Scientist: The target is the SseB protein N-terminal domain-containing protein from Bacillota: MEFNKPVSNPMMVGSIELLKAEDTPEHRQMFLDELQKAKFLSPVVIDPVPVPDENGRVTIARDAKVQFPMLSTEDGRKFFMAFTDWTELKRWRDEENQQTFAMNFDDYAGMLLRKDAQGNISPALGFVINPFGGNIVVTREMVASMISAKLKAAGRPVPPAPGTPGAPTQPKQQ

The starting nanobody, numbered sequentially along its chain, is: QVQLQESGGGLVQPGGSLRLSCAASGTSSRLESLGWYRQAPGKERELVASIIKGDLTNYAESVEGRFTISRDNVKNTLYLQMNSLKPEDTAMYYCRDLRRGSWGQGTQVTVSS

The predicted pose of the binder on its target:
């Protein structure tokens, strides 16, 4: 993941548009293929706020607190956010000091599936691509299935599967 | 073309409560992504809370636990319940259609000691 780097995802945006216009197996597969290639803006809150040094370089302090803003339901289910570009992020927040990491699918998979030192995984149930635009939900189960398929194709051991791969979904309705 | 009209602002003492409303008109489409922003004198406009399809919400850290965003899809109305108000919550509050970028005219909230 890369700090405050620009991103561009025209193929991912196109795949989302096709899927929203017509939900077919071909369009779902195009979306999944592009999901593996995309590099998203992920908003972050960093304390202390990084500032440029005398050479113009911006570094994050070793002991800085890094938080990823999330979407939540009333019953406490949580999702990370992913934006294909600044236009999508600015639908949410258009503030001059907005910090981002450029994050790919494997970075989100790491945040969702990796255990910490206490053996706990993230309480987040997935991530939402362009929450204020096309709004595609990628569940933890989909992420796990995609990782398992990726390891299998590479001839590597596959951990026990948590569930069956699914199509992209919308946020839960009330 | 989408028209947003805020109401419910006013003067309140610290620790008090207000409920803001935002009525949407001028469209037959349901508004799926909505938010509340505020602008205090001399400051930039900032996001306070947002809500999207499935009632997924996000709050600014400064208001989390005190403010609640909600909506009524039948009335096409967005709400902001503001509790435990502080002087620093004093601002003009705006609702916004986050997908289309449309803004309301704003409603003033003043928290005065």
């Amino acid at each position: 993941m890369e700090f405050n780097k620009p991103v561009s995802n025209p193929m991912m945006v196109g795949s989302i548009e096709l899927l929203k216009a017509e939900d077919t197996p071909e369009h779902r597969q195009m979306f999944l293929d592009e999901l593996q290639k995309a590099k998203f803006l992920s908003p972050v809150v960093i304390d202390p706020v990084p500032v440029p040094d005398e050479n113009g370089r911006v570094t994050i302090a070793r002991d800085a607190k890094v938080q990823f803003p999330m979407l939540s339901t009333e019953d406490g289910r949580k999702f990370f956010m992913a934006f294909t570009d600044w236009t999508e992020l600015k639908r949410w927040r258009d503030e001059e000091n907005q910090q981002t990491f450029a994050m790919n699918f494997d970075d989100y998979a790491g945040m969702l599936l990796r255990k910490d030192a206490q053996g706990n995984i993230s309480p987040a149930l997935g991530f939402v691509i362009n929450p204020f635009g096309g709004n595609i939900v990628v569940t933890r189960e989909m992420v796990a299935s995609m990782i398992s398929a990726k390891l299998k194709a590479a001839g590597r051991p596959v951990p026990p599967a948590p569930g069956t791969p699914g199509a992209p979904t919308q946020p839960k309705q009330q | 073309q989408v028209q947003l009209q805020e109401s419910g602002g006013g003067l309140v003492q610290p620790g008090g409560s207000l409920r803001l409303s935002c009525a949407a008109s001028g469209t037959s489409s349901r508004l799926e992504s909505l938010g509340w922003y505020r602008q205090a004198p001399g400051k930039e406009r900032e996001l306070v809370a947002s809500i999207i399809k499935g009632d997924l919400t996000n709050y600014a850290e400064s208001v989390e636990g005190r403010f609640t965003i909600s909506r009524d899809n039948v009335k096409n109305t967005l709400y902001l319940q503001m509790n435990s108000l502080k002087p620093e919550d004093t601002a003009m509050y705006y609702c916004r259609d986050l997908r289309r970028g449309s803004w309301g005219q704003g409603t003033q909230v003043t928290v005065s000691s």

Colleague: All the structures and binding outcomes here are computed rather than measured.

Scientist: What do T57->L and N58->D in the binder's CDR2 do?

Colleague: Predicted binding is greatly reduced. Originally, binder T57 hydrogen-bonds to target S72 through both backbone and side chain, while binder N58 bonds to the target's M70 backbone and rests against its W92. Leucine removes a hydroxyl and aspartate adds charge, but no reliable pose shows which matters. The starting design remains the current lead.

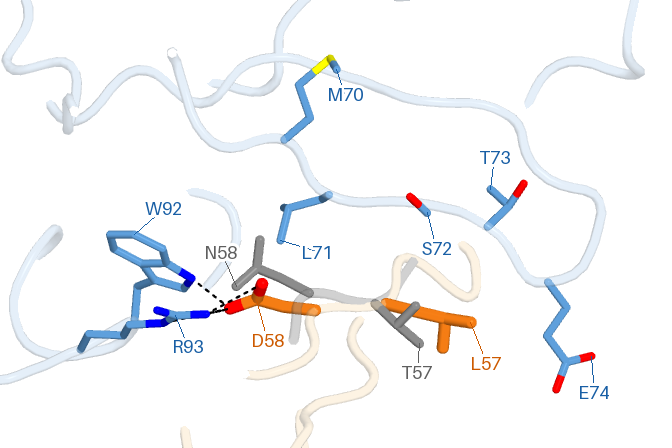
T57->L and N58->D near target M70, S72 and W92, with old side chains gray, new ones orange and target residues blue. Throughout, dashed lines are the polar contacts of just the one model drawn; some don't hold up in repeat predictions, and the text doesn't count them.

Scientist: How about S50->G and G54->A, also in CDR2?

Colleague: They sharply reduce predicted binding, leaving no dependable pose. Glycine removes the side chain that meets target loop residue F132, and alanine adds a methyl where the binder only grazes target T73. Either could be responsible.

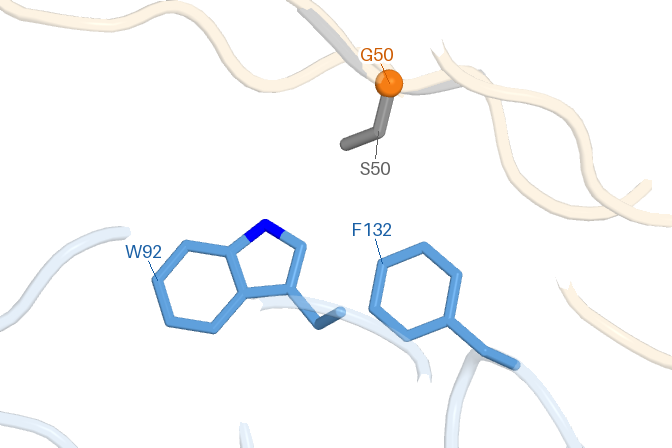
S50->G overlaid on the earlier pose, with target W92 and F132.

Scientist: And L56->G with R99->W in CDR3?

Colleague: Predicted binding is much reduced. Binder L56 lies against target strand residues L71, S72, T73 and F79, so glycine plausibly gives up useful hydrophobic contact. Binder R99 bonds to target R91 through its backbone, and the new complex is too uncertain to show what tryptophan does.

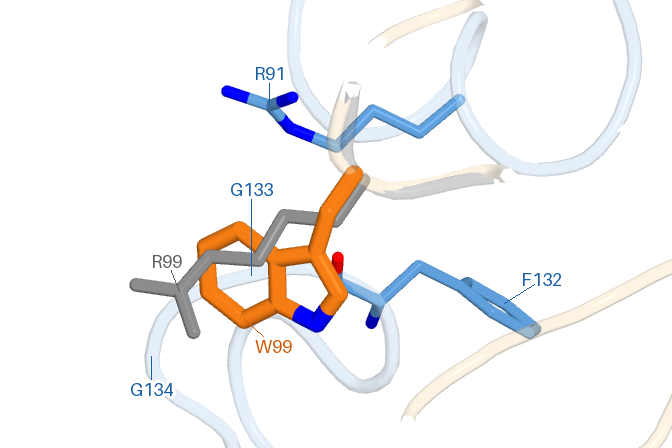
R99->W overlaid on the earlier pose, with target R91 and F132.

Scientist: What about S33->D in CDR1 with D55->G in CDR2?

Colleague: This design has greatly reduced predicted binding and no clear placement. Binder S33 touches target F132, whose aromatic ring may be a poor neighbour for a charge. Binder D55 only brushes target S72 and T73, though glycine could loosen CDR2.

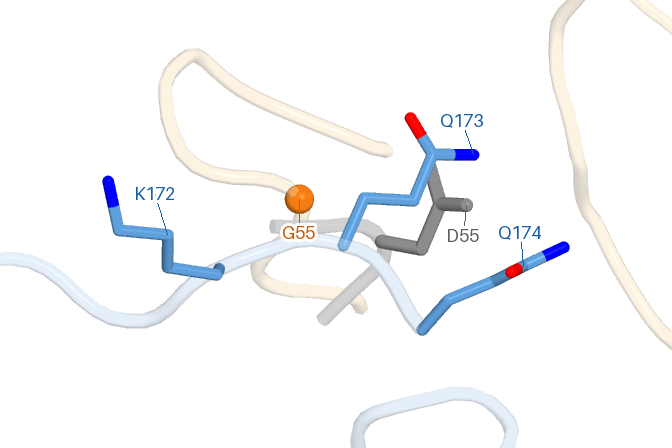
D55->G with target K172, Q173 and Q174.

Scientist: Suppose CDR2 takes S50->M and K53->Q?

Colleague: Predicted binding is strongly reduced. Methionine may crowd the spot where the small serine meets target F132, while binder K53 starts with little contact with target N135. Without a trustworthy pose, crowding is only an inference.

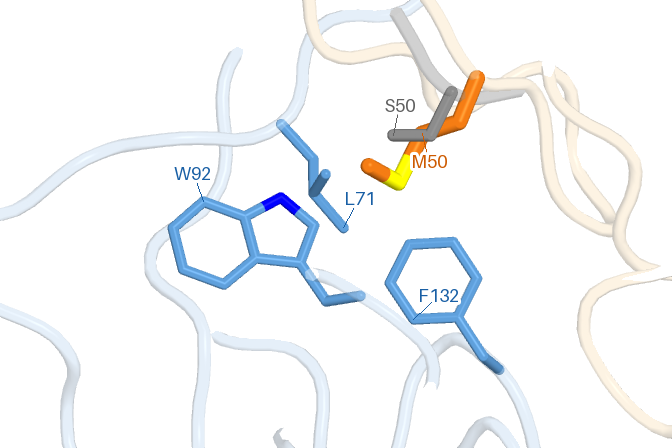
S50->M with target L71, W92 and F132.

Scientist: What comes of S33->A and L56->S?

Colleague: A large reduction in predicted binding, with no settled pose. Alanine removes a hydroxyl beside target F132, and serine replaces the leucine covering target L71 and F79 with something small and polar. Their effects can't be separated.

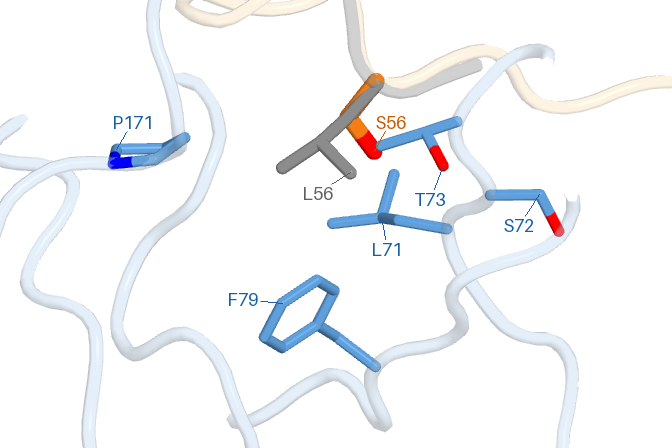
L56->S overlaid on the earlier pose, with target L71, S72, T73 and F79.

Scientist: How do L98->V and R99->L in CDR3 fare?

Colleague: Predicted binding is markedly reduced. Yet binder V98 keeps leucine's contact with target F132 and also reaches R91 in a target helix, and binder L99 retains the backbone bond to that arginine. The contacts don't explain the loss.

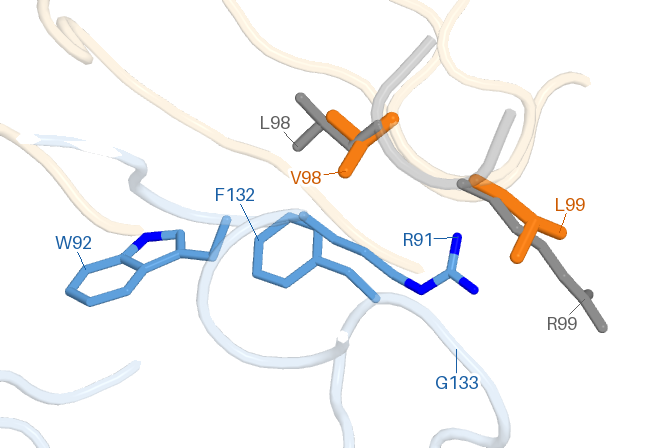
L98->V and R99->L with target R91, W92 and F132.

Scientist: And K53->Q with L98->D?

Colleague: Together they greatly reduce predicted binding, and no credible pose emerges. Aspartate puts a charge where leucine offers target F132 a nonpolar surface, a likely mismatch. Removing the binder's positive charge near target N135 may also contribute.

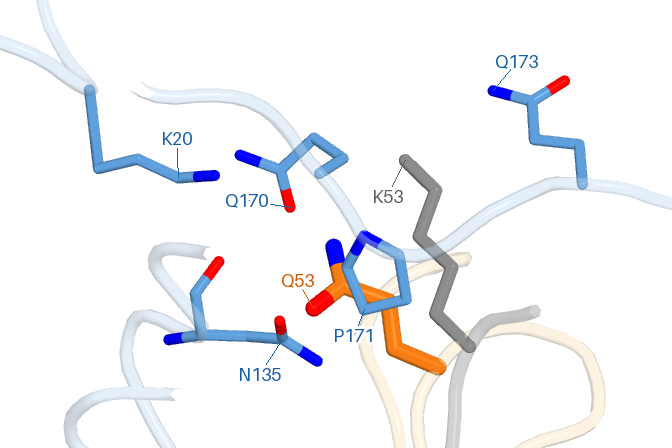
K53->Q overlaid on the earlier pose, with target K20 and N135.

Scientist: What about two aromatics, T57->Y and L98->F?

Colleague: Predicted binding is heavily reduced. Binder Y57 keeps the backbone bond to target S72 and lies along target S72 to E74, while binder F98 still meets target F132. However, threonine's side-chain bond goes, and the binder's S33, L47 and L56 lose contacts with target F132, E95 and S72, respectively. The larger rings may disturb the surrounding fit.

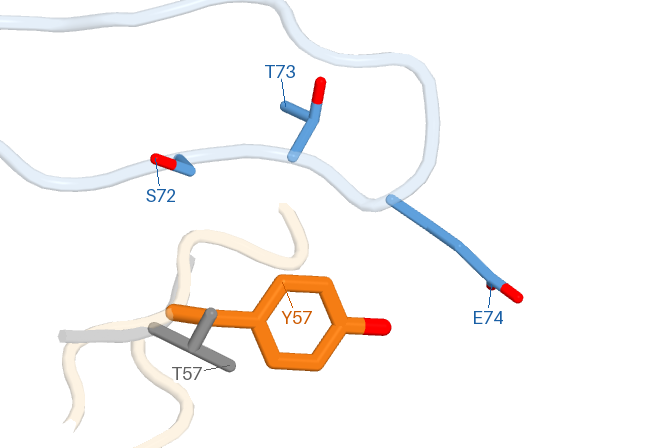
T57->Y with target S72, T73 and E74.

Scientist: What happens with G54->Q and D55->N?

Colleague: Predicted binding is essentially unchanged. Binder Q54 gains a hydrogen bond to target N135, and binder N55 stays as peripheral as the aspartate. Perhaps offsetting that gain, binder K53 approaches the similarly charged target K20, and the binder's L47 and L56 lose contacts with target E95 and S72. Neither substitution is kept.

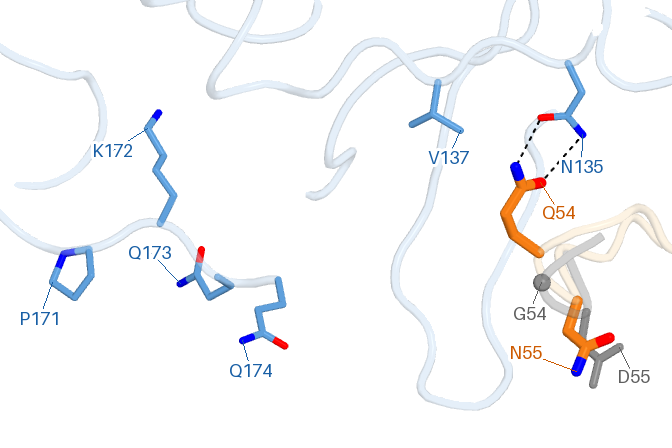
G54->Q and D55->N with target N135, V137 and P171.

Scientist: And S33->V with K53->I?

Colleague: Predicted binding is far reduced, with no convincing pose. Both put branched hydrophobic groups in place of polar ones, near target F132 and N135 respectively. Valine may fit poorly in serine's space, but this design doesn't isolate it.

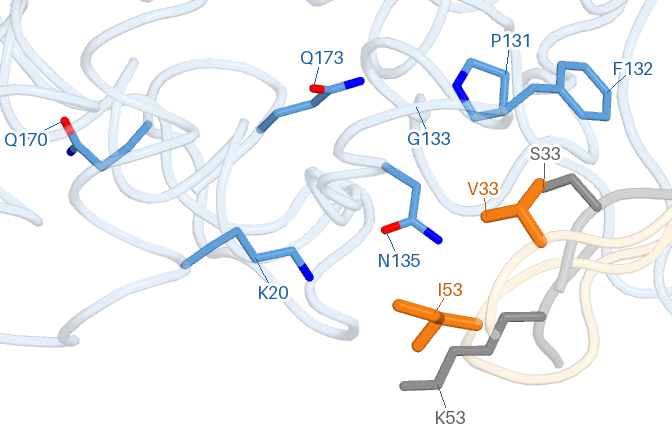
S33->V and K53->I with target K20, F132 and N135.

Scientist: How about S50->D and I52->V in CDR2?

Colleague: They reduce predicted binding substantially. Binder S50 and I52 both meet target F132, and the isoleucine also touches target P131. Adding charge and trimming a side chain could each disturb that fit, though the new arrangement is uncertain.

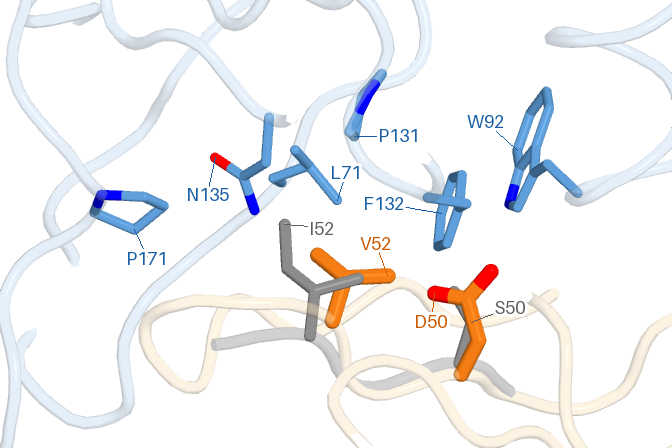
S50->D and I52->V overlaid on the earlier pose, with target W92, P131 and F132.

Scientist: What if G54->Q is paired with T57->I?

Colleague: Predicted binding is greatly reduced. Glutamine adds bulk near target T73, and isoleucine removes the hydroxyl that bonds to target S72. Since G54->Q is tolerated alongside D55->N, the combination may matter, but there is no reliable pose to explain how.

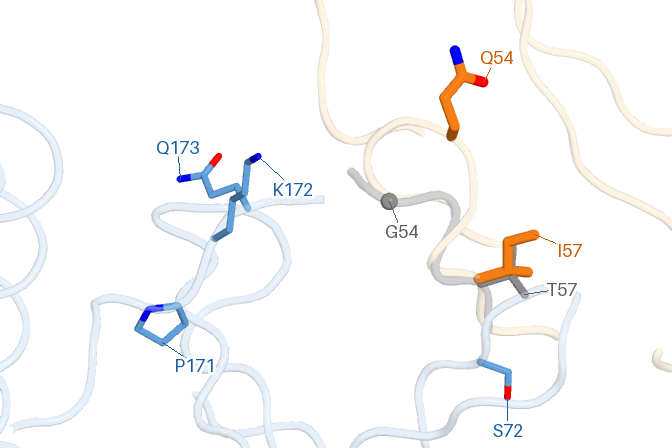
G54->Q and T57->I with target S72, P171 and K172.

Scientist: And T57->I with L98->I?

Colleague: Predicted binding is improved, and this design becomes the current lead. Binder I57 keeps the backbone bond to target S72, so the hydroxyl appears dispensable here. Binder I98 holds onto target F132 and adds contact with target R91. In the framework, binder E44 now bonds to the target's E96 backbone and touches its E95 despite their like charges, while binder L56 leaves target S72. Isoleucine's shape may suit position 98, but neither substitution is tested alone.

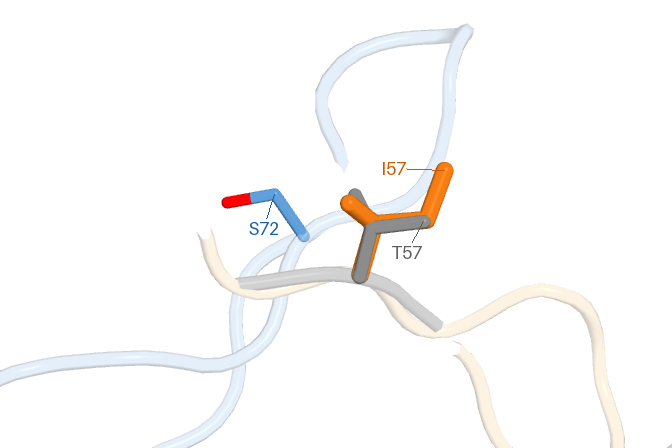
T57->I with target S72.

Scientist: On that lead, what do I52->T and N58->D do?

Colleague: They improve predicted binding, and both carry forward into the current lead. Binder T52 preserves contact with target P131 and F132. Binder D58 gives up asparagine's bond to target M70, but sits against target L71 and W92, hydrogen-bonds to that tryptophan and forms a salt bridge with target R93. A carboxylate plausibly suits this pairing of a hydrogen-bond donor and a positive charge.

The pose also shifts. The binder's K53 and L56 reach target N135 and V128, and its Y59 backbone bonds to target R93, while its Y37 loses a bond to target W92. N58->D fares poorly beside T57->L in the starting design, so any benefit seems to depend on context.

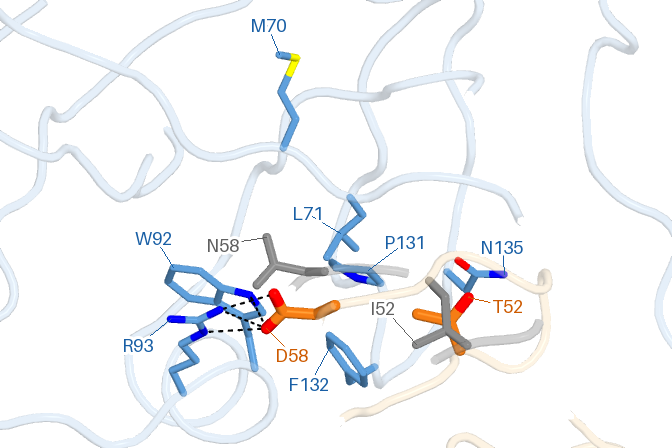
I52->T and N58->D with target L71, W92, R93, P131 and F132.

Scientist: What about L56->Q and I57->V?

Colleague: Against the current lead, predicted binding is sharply reduced, with no dependable pose. Glutamine brings a polar amide to where leucine meets target L71, F79 and V128, probably a poor match. Valine could in principle keep the backbone bond to target S72, but its effect is unresolved.

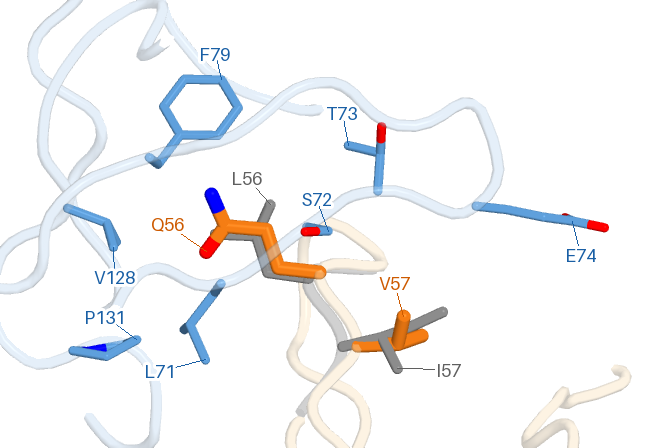
L56->Q and I57->V overlaid on the earlier pose, with target L71, S72, F79 and V128.

Scientist: How do D58->E and Y59->R fare?

Colleague: Predicted binding is much reduced. Binder E58 keeps the hydrogen bond to target W92 and the salt bridge to target R93, but loses aspartate's close fit against target L71 and W92. Binder R59 makes no lasting contact, so the backbone bond to target R93 goes. The binder's L47, S50 and K53 lose contacts too, suggesting that the salt bridge alone is not enough.

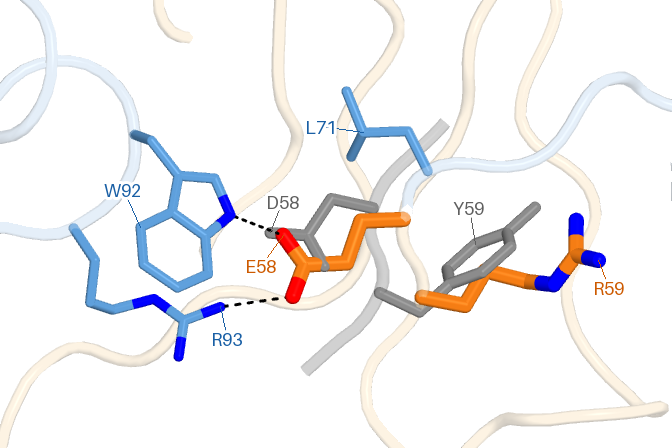
D58->E and Y59->R with target L71, W92 and R93.

Scientist: And L56->V with I98->V?

Colleague: That pair greatly reduces predicted binding, leaving the placement uncertain. Both side chains stay hydrophobic but shrink, so they may fill less of the space against target L71, F79 and V128, and against target R91 and F132, respectively.

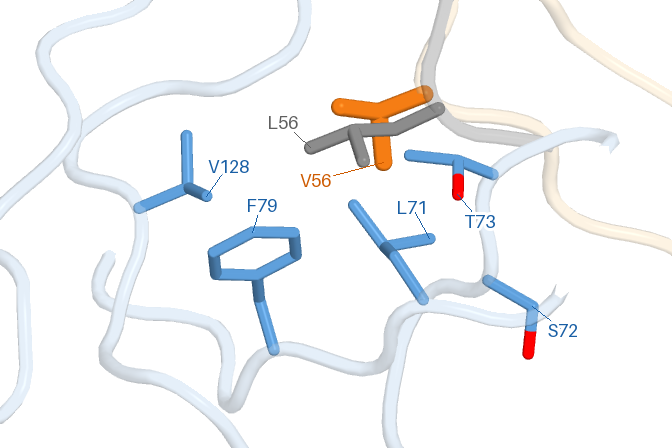
L56->V with target L71, F79 and V128.

Scientist: Which design is best overall?

Colleague: The current lead, with I52->T, T57->I, N58->D and L98->I, has greatly improved predicted binding over the start and a confidently modelled interface. Its sequence is: QVQLQESGGGLVQPGGSLRLSCAASGTSSRLESLGWYRQAPGKERELVASITKGDLIDYAESVEGRFTISRDNVKNTLYLQMNSLKPEDTAMYYCRDIRRGSWGQGTQVTVSS

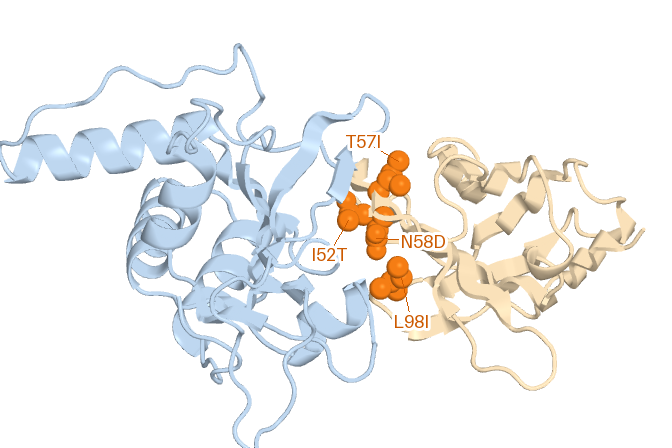
The whole final complex, with the target pale blue, the binder pale orange and side chains that differ from the start as orange spheres.

Scientist: So what does this target want from a binder?

Colleague: The predictions favor an interface carried mainly by CDR2. On the target's strands, they favor leucine at binder position 56, covering target L71, F79 and V128, with binder I57 pairing its backbone with target S72. At target W92 and R93, they favor a short acidic side chain at binder position 58, supported by the binder's L47 and Y59 backbone. Around target F132, they favor small serines at binder positions 33 and 50, threonine at 52 and isoleucine at 98.

Because substitutions come in pairs, the cautions are inferences. The predictions argue against shortening binder L56 or making it polar, replacing either serine, putting valine, aspartate or phenylalanine at 98, or lengthening binder D58 while replacing Y59.